Client: The target is a MoaF-related domain-containing protein from Gammaproteobacteria: MKYLGKMVEYSYEVGEAYSIKFSQNHCTWLCTQGNMKGATGDELYSATEVASNVLFVSWLEGNGEVVSLVLNFDEMRIYCSYVEPAQGRHQWEGTISYWGPIK

The starting nanobody, numbered sequentially along its chain, is: EVQLVESGGGLVQPGGSLRLSCAASGFLIKLAHMSWVRQAPGKGLEWVSYIGYSGDHKNYADSVKGRFTISRDNSKNTLYLQMNSLRAEDTASYYCARLLKHSGEFLVWGQGTLVTVSS

Modelled complex:
């Protein structure tokens, strides 16, 4: 699966929406809707195609937060496992609204 | 005990300035996603500003952009909101809050501090 130079837009059922732009060594995430709108980061990430049109993406943030995503582009669904050091592990799901070239 | 305590509100004339403080205890502000929100009398909550744990990522609602500045002092574990060029529509109770990424849920918020902008 070719993800370099592409971006995904998605929203979680629990509230916030995000975009991620994939470059060679870093991805750039941006909160596009919700209480953290405008929040952004550049992260060293790993990505693996775990099935046809299914991408597993993960990264560690500077404050110790861990994000792991399953992006299912056949169903246009996202699944997130997120660890916040003080609050523990959370698991959320949502809907992908865009997958394609960086806009 | 995790706690946020806002202070610095008061009565100010239009065009004036105030600086709000939010003292945090029980967690480190330098590791947290923090926001200021406000509630005008009889209205719902309105997001005002956000600062990320790195401090380099700040954002503002369009209604306050260019007039308000969010900042923090990690050594004092304190968040600030500098409010300049205040208008009557800025009258509200102001709250600081710690946010959970992805859900946007408020993990902690304080009792608020009242800002009244009136001539």
């Amino acid at each position: 699966m070719k993800y370099l130079g592409k971006m995904v837009e998605y929203s979680y059922e629990v509230g916030e929406a995000y975009s991620i732009k994939f470059s060679q060594n870093h991805c750039t995430w941006l909160c596009t809707q919700g209480n953290m709108k405008g929040a952004t980061g550049d992260e060293l990430y790993s990505a693996t195609e775990v099935a046809s049109n299914v991408l597993f993406v993960s990264w560690l943030e500077g404050n110790g937060e861990v994000v792991s995503l399953v992006l299912n582009f056949d169903e246009m669904r996202i699944y997130c496992s997120y660890v916040e050091p003080a609050q523990g592990r959370h698991q959320w799901e949502g809907t992908i609204s865009y997958w394609g070239p960086i806009k | 005990e995790v706690q946020l305590v806002e202070s610095g509100g008061g009565l100010v004339q239009p065009g004036g300035s105030l600086r709000l403080s939010c003292a945090a205890s029980g967690f480190l502000i330098k590791l947290a996603h923090m926001s200021w929100v406000r509630q005008a009398p009889g209205k719902g909550l309105e997001w005002v500003s956000y600062i990320g744990y790195s401090g380099d990522h700040k954002n503002y609602a369009d209604s306050v952009k260019g007039r308000f500045t969010i900042s923090r002092d990690n050594s004092k574990n304190t968040l600030y909101l500098q409010m300049n060029s205040l208008r009557a529509e800025d009258t509200a109770s102001y709250y600081c809050a710690r946010l959970l990424k992805h859900s946007g849920e408020f993990l902690v918020w304080g009792q608020g501090t009242l800002v009244t902008v009136s001539s």

Consultant: All structures and effects here come from computation, not experiment.

Client: Does lysine in place of the binder's Tyr50, which rests on target Ala39 from CDR2, tend to improve or spoil binding?

Consultant: It is predicted to spoil it badly, so the starting design remains the reference. No reliable pose emerges; perhaps a charged chain suits this small nonpolar contact poorly.

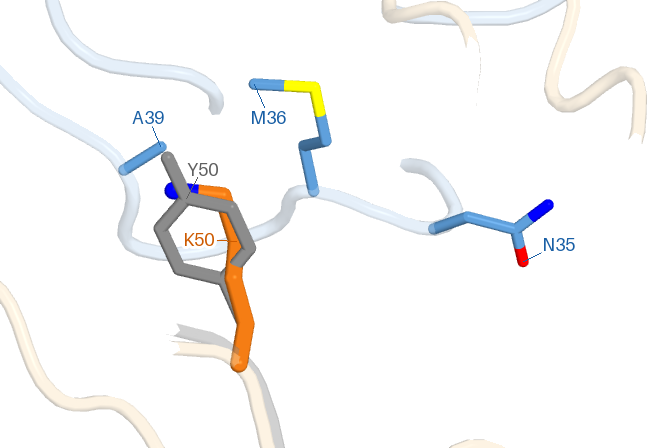
Lysine in place of Tyr50, overlaid on the earlier pose near target Asn35, Met36 and Ala39, with the old side chain gray, the new orange and target residues blue. Each close-up shows one of several predicted models, with close polar atoms joined by dashes; only those that persist from model to model count as bonds in the text.

Client: Thinking about tryptophan in place of Tyr50, with arginine in place of Ser103 and glutamine in place of Phe106 in CDR3. The originals touch target Ala39, Trp92 and Asn35, respectively. Worth it?

Consultant: Probably not; predicted binding falls sharply. The pose is uncertain, and no single substitution can be blamed.

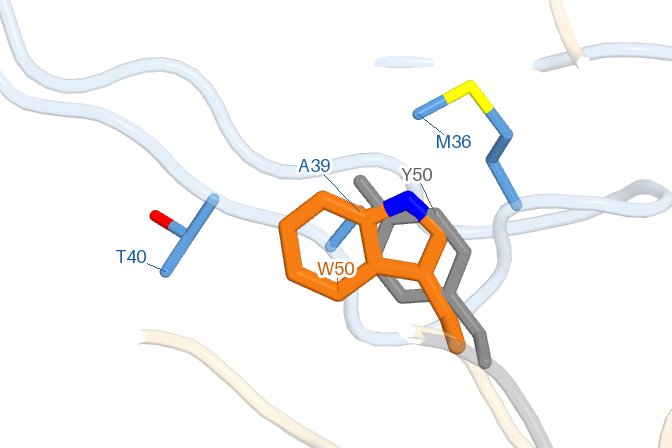
Tryptophan in place of Tyr50, near target Met36, Ala39 and Thr40.

Client: Is serine in place of Phe106 neutral, given that ring's contact with target Asn35?

Consultant: No, it is predicted to be detrimental. Ser106 makes no lasting contact, and binder Leu100 loses target Glu84. The larger ring may help support the loop.

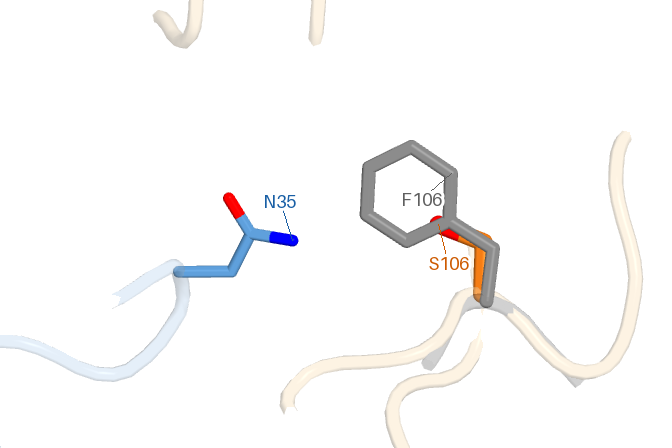
Serine in place of Phe106, near target Asn35.

Client: How does asparagine in place of Gly104 affect recognition? This CDR3 glycine hydrogen-bonds through its backbone to target Asn35.

Consultant: Predicted recognition suffers. Asn104 keeps that bond and adds contacts with target Glu16, Gly34 and the Asn35 backbone, but binder Tyr53 loses its bond to Glu61 and Lys101 leaves Tyr18. A side chain here may shift the fit elsewhere.

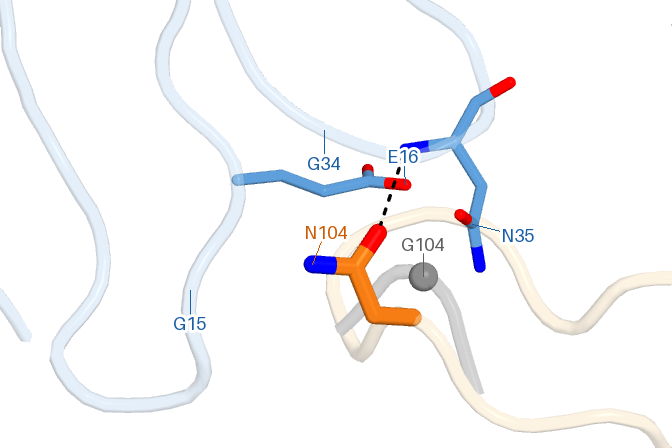
Asparagine in place of Gly104, near target Glu16, Gly34 and Asn35.

Client: Do tyrosine in place of Asn59 and isoleucine in place of Leu100 help or harm? Asn59 touches target Gly38; Leu100 lies against Tyr82, Glu84 and Trp92.

Consultant: They tend to harm predicted binding. With no dependable pose, the cause stays unclear.

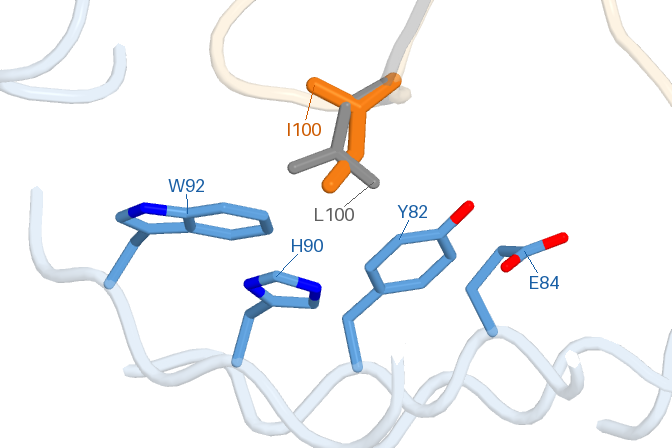
Isoleucine in place of Leu100, near target Tyr82, Glu84, His90 and Trp92.

Client: Is tyrosine in place of Asn59 worthwhile with arginine in place of His57? In CDR2, Asn59 meets target Gly38, while His57 touches Thr40 and Gly41 and bonds to the Thr40 backbone.

Consultant: Probably not; binding is predicted to fall. Tyr59 still meets Gly38, but Arg57 only leans on Thr40. The missing hydrogen bond may matter, though Tyr59 could share the blame.

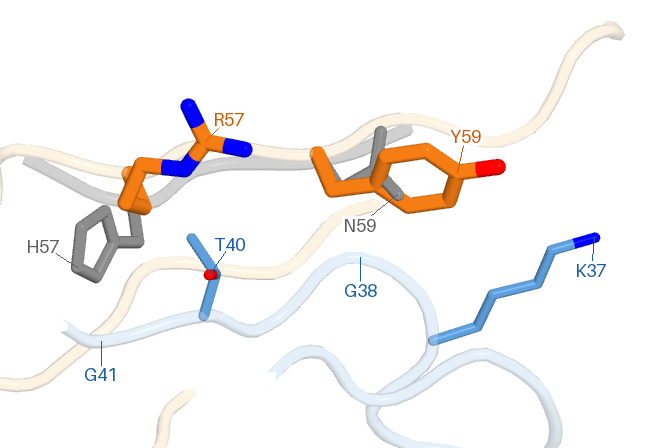
Arginine in place of His57 and tyrosine in place of Asn59, near target Gly38, Thr40 and Gly41.

Client: Are tyrosine in place of Leu99 and isoleucine in place of Leu107 neutral? In CDR3, Leu99 contacts target Asn35 and Met36, and Leu107 contacts Gln87.

Consultant: No, they are predicted to be beneficial, and both enter the reference. Ile107 keeps Gln87. Tyr99 keeps both neighbours and adds a hydrogen bond to target Glu16, while binder Trp47 and Asn59 also reach Asn35, although Tyr53 loses its Glu61 bond. Tyrosine plausibly helps by combining a broad ring with a hydroxyl donor, but the substitutions are not separated.

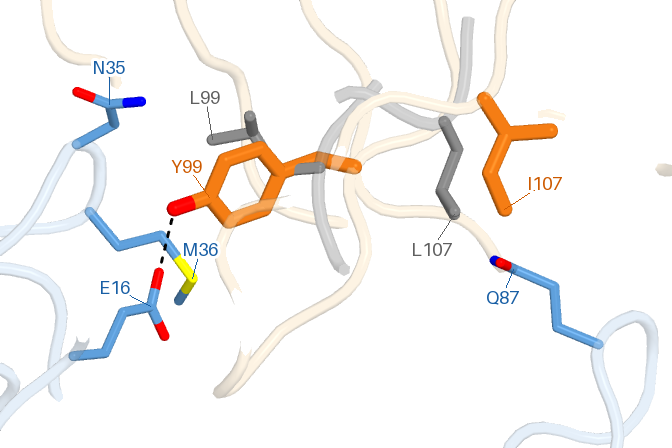
Tyrosine in place of Leu99 and isoleucine in place of Leu107, near target Glu16, Asn35, Met36 and Gln87.

Client: What do methionine in place of His102 and tyrosine in place of Phe106 do to recognition? CDR3's His102 sits among target Tyr12, Tyr18, Tyr82 and Trp92, its backbone bonded to Glu16; Phe106 now just grazes Asn35.

Consultant: Recognition is expected to suffer. Met102 retains the aromatic neighbours and reaches Val67, but its backbone bonds to Tyr18 instead of Glu16. Tyr106 bonds to the Asn35 backbone, which binder Asn59 loses. These exchanges may seat the loop less well.

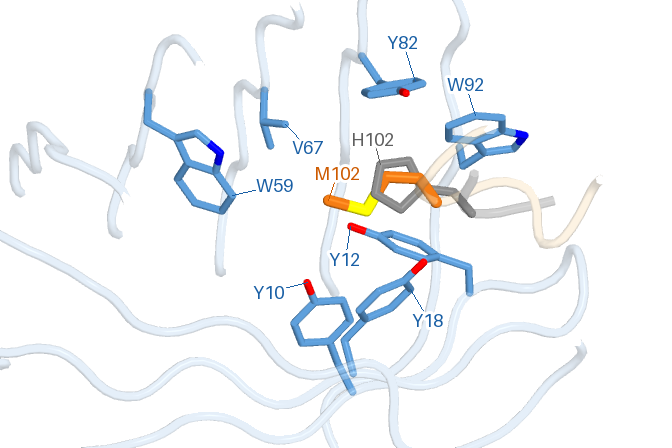
Methionine in place of His102, near target Tyr12, Tyr18, Val67, Tyr82 and Trp92.

Client: Do isoleucine in place of Leu31 and arginine in place of Lys101 improve or spoil binding? CDR1's Leu31 touches target Asn63, with a backbone hydrogen bond. CDR3's Lys101 touches Met36 and Tyr82 and forms salt bridges with Glu61 and Glu65.

Consultant: Seemingly neither, in the predictions, so the reference stays. Those contacts all persist, and Arg101 adds target Trp29. Either positive side chain appears to satisfy the two glutamates.

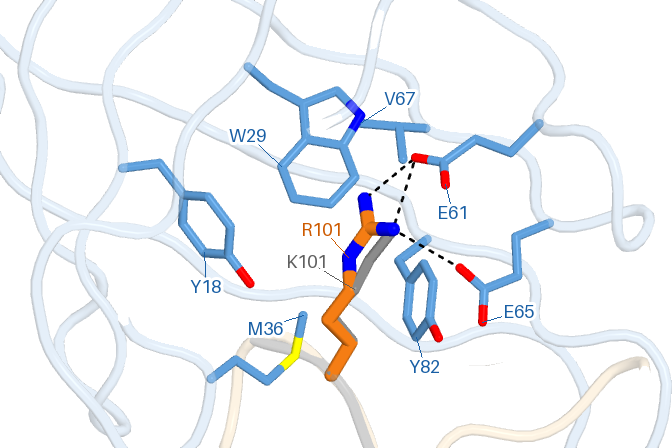
Arginine in place of Lys101, near target Trp29, Met36, Glu61, Glu65 and Tyr82.

Client: Thinking about phenylalanine in place of Tyr99, histidine in place of Leu100 and serine in place of Ile107. Tyr99 holds target Glu16, Asn35 and Met36; Leu100 now meets Tyr82, His90 and Trp92; Ile107 meets Gln87. Worth it?

Consultant: Probably not; a large drop in binding is predicted. Phe99, lacking the hydroxyl, keeps only Met36. His100 leaves the aromatic patch to bond with Glu84, and Ser107 has no stable partner. Any of these losses could contribute.

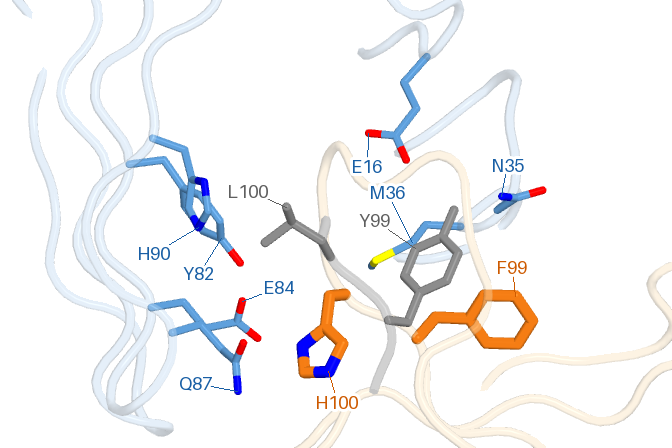
Phenylalanine in place of Tyr99 and histidine in place of Leu100, near target Glu16, Met36, Tyr82, Glu84 and His90.

Client: Is asparagine in place of His57 neutral? The histidine now rests on target Ala39 and Thr40.

Consultant: No, a benefit is predicted, and it joins the reference. Asn57 touches Ala39 and hydrogen-bonds to the Thr40 backbone. Binder Tyr53 regains its Glu61 bond, though Asn59 loses its bond to Asn35. A compact amide seems well sized for this exposed strand.

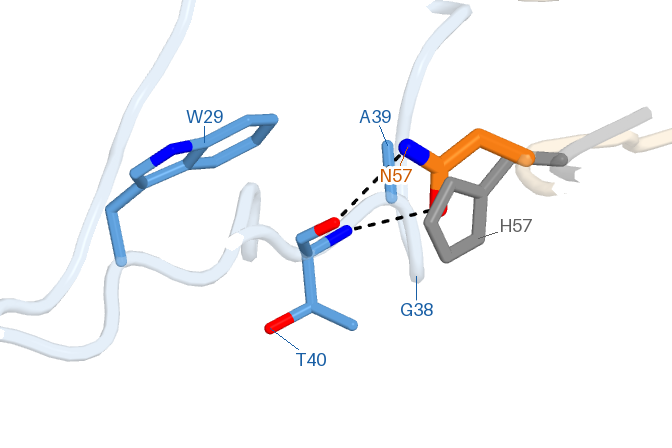
Asparagine in place of His57, near target Gly38, Ala39 and Thr40.

Client: How is recognition affected by aspartate in place of Tyr99, which bonds to target Glu16 and covers Asn35 and Met36?

Consultant: Predicted recognition suffers greatly. Asp99 holds no consistent contact, binder Lys101 loses its Glu65 salt bridge, and His102 loses a backbone bond to Glu16. A short acid probably both fails to cover Met36 and repels Glu16.

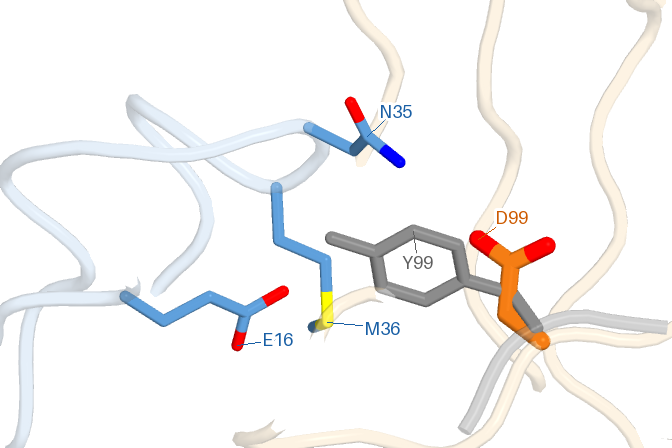
Aspartate in place of Tyr99, near target Glu16, Asn35 and Met36.

Client: Does arginine in place of Tyr53 help or hurt? This CDR2 ring lies along target Glu61, Gly62 and Asn63, bonding to Glu61 and the Gly62 backbone.

Consultant: It is predicted to hurt binding severely, leaving no trustworthy pose. I infer that a positive charge near Glu61 cannot replace the fit of the ring and hydroxyl.

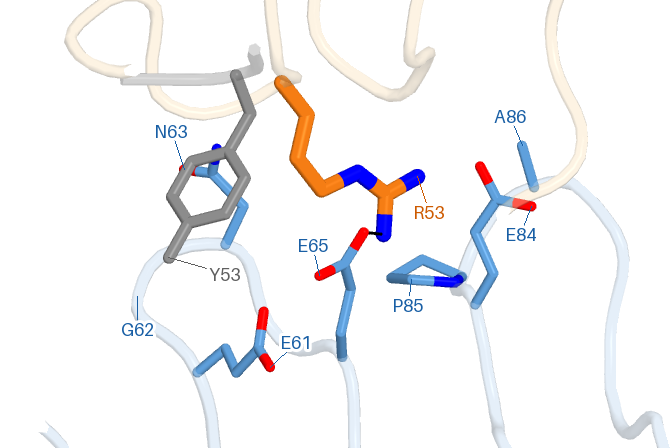
Arginine in place of Tyr53, near target Glu61, Gly62, Asn63 and Glu65.

Client: Thinking about tyrosine in place of Arg98, which forms a salt bridge from CDR3 to target Glu84. Worth it?

Consultant: Probably, yes. A gain in binding is predicted, and the reference takes it. Tyr98 hydrogen-bonds to Glu84 and lies against both it and Ala86. Binder Leu100 also reaches Glu84, and Asn59 shifts its bond from the Lys37 backbone to Asn35. The added packing may outweigh the lost charge pairing.

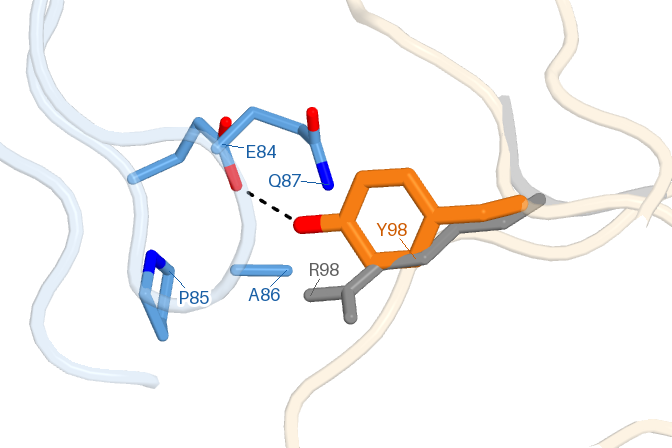
Tyrosine in place of Arg98, near target Glu84, Pro85, Ala86 and Gln87.

Client: Are serine in place of Asn57 and arginine in place of Tyr99 neutral? Asn57 engages target Ala39 and Thr40; Tyr99 engages Glu16, Asn35 and Met36.

Consultant: No, they are predicted to be highly detrimental. Ser57 only brushes its neighbours, and binder Tyr53 loses its Glu61 bond. Arg99 forms a salt bridge with Glu16, bonds to Asn35 and touches Met36, yet that does not rescue the pair. Serine may be too short, or the ring at 99 may be missed.

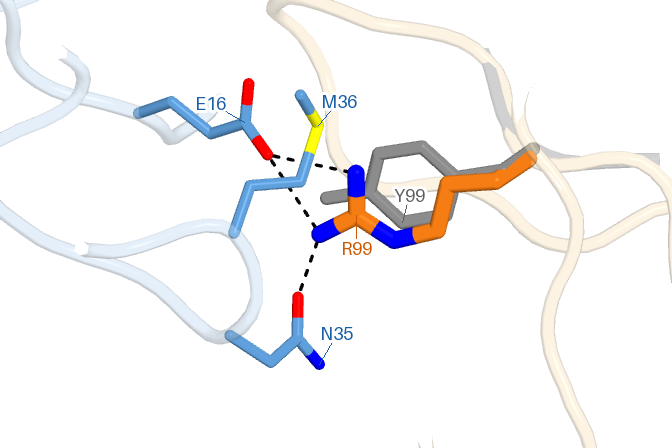
Arginine in place of Tyr99, near target Glu16, Asn35 and Met36.

Client: What happens to recognition with leucine in place of Phe27 and serine in place of Ala32 in CDR1, plus asparagine in place of Ser54 in CDR2? None of the originals consistently touches the target.

Consultant: Predicted recognition improves, and all three pass into the reference. Leu27 just skims target Ala86 and the others make no lasting contact, so the contacts do not explain the gain.

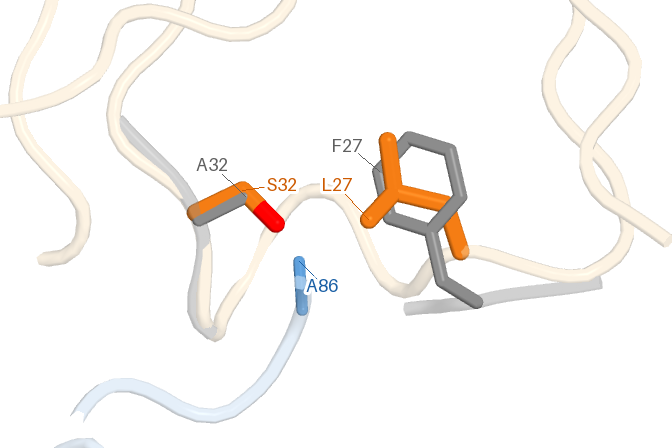
Leucine in place of Phe27 and serine in place of Ala32, with target Ala86.

Client: Does aspartate in place of Tyr98, the partner of target Glu84 and Ala86, improve or spoil binding?

Consultant: It tends to spoil predicted binding. Asp98 gives up Glu84 and scarcely reaches Ala86 and Gln87, while binder Tyr53 loses its Glu61 bond. Unlike arginine or tyrosine, aspartate offers Glu84 no donor and probably repels it.

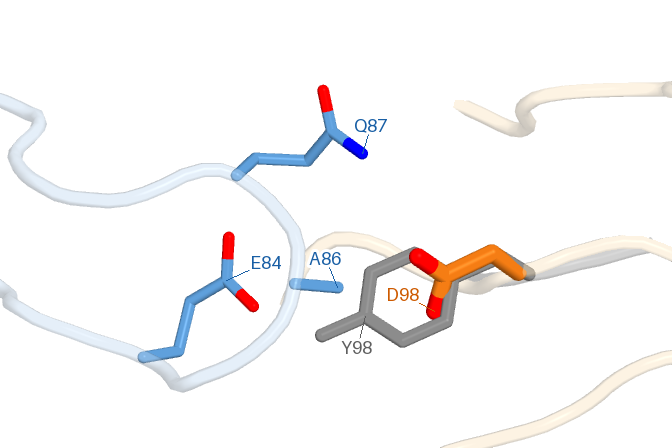
Aspartate in place of Tyr98, near target Glu84, Ala86 and Gln87.

Client: Are glutamine in place of Tyr53, phenylalanine in place of His102 and leucine in place of Ser103 worthwhile? Tyr53 grips target Glu61 through Asn63, His102 sits among the target's aromatic rings and bonds to Glu16, and Ser103 touches Val14 and Trp92.

Consultant: Probably not; predicted binding falls steeply. No convincing pose remains, and the three effects cannot be told apart.

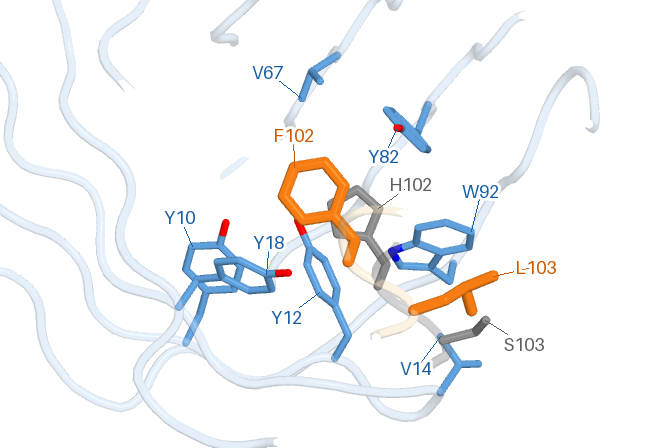
Phenylalanine in place of His102 and leucine in place of Ser103, near target Tyr12, Val14, Tyr18, Tyr82 and Trp92.

Client: Which design is best overall?

Consultant: The reference from the step at positions 27, 32 and 54. It carries Leu27, Ser32, Asn54, Asn57, Tyr98, Tyr99 and Ile107, has a confidently modelled interface, and is predicted to bind far better than the start: EVQLVESGGGLVQPGGSLRLSCAASGLLIKLSHMSWVRQAPGKGLEWVSYIGYNGDNKNYADSVKGRFTISRDNSKNTLYLQMNSLRAEDTASYYCAYYLKHSGEFIVWGQGTLVTVSS

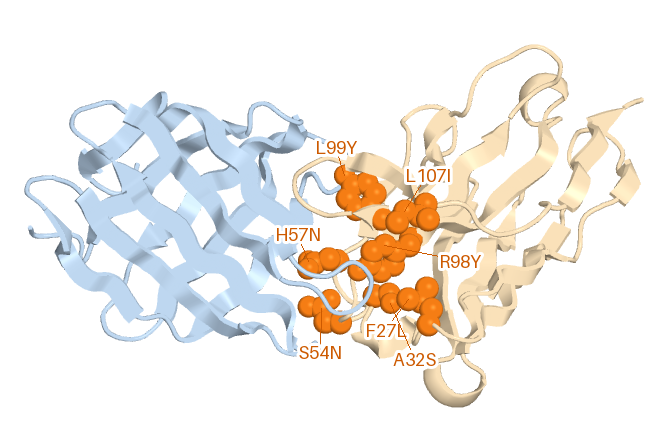
The whole final complex, with the target pale blue, the binder pale orange and side chains that differ from the start as orange spheres.

Client: What does this target want from a binder?

Consultant: The predictions favor a CDR3 that pairs hydrogen bonds with packing: tyrosines at binder positions 98 and 99 for target Glu84 and Glu16, and lysine, or apparently arginine, at 101 for Glu61 and Glu65. Leu100, His102 and Ser103 cover the aromatic patch around target Trp92, though their replacements appear only in combinations. In CDR2, the predictions favor Tyr53 along target Glu61 to Asn63, Tyr50 by Met36 and a compact amide at 57 for the Thr40 backbone.

They argue against aspartate at binder positions 98 and 99, lysine at 50, arginine at 53, asparagine at 104 and serine at 106. Neither a matching charge nor extra contacts ensures a predicted gain, especially when existing bonds elsewhere give way.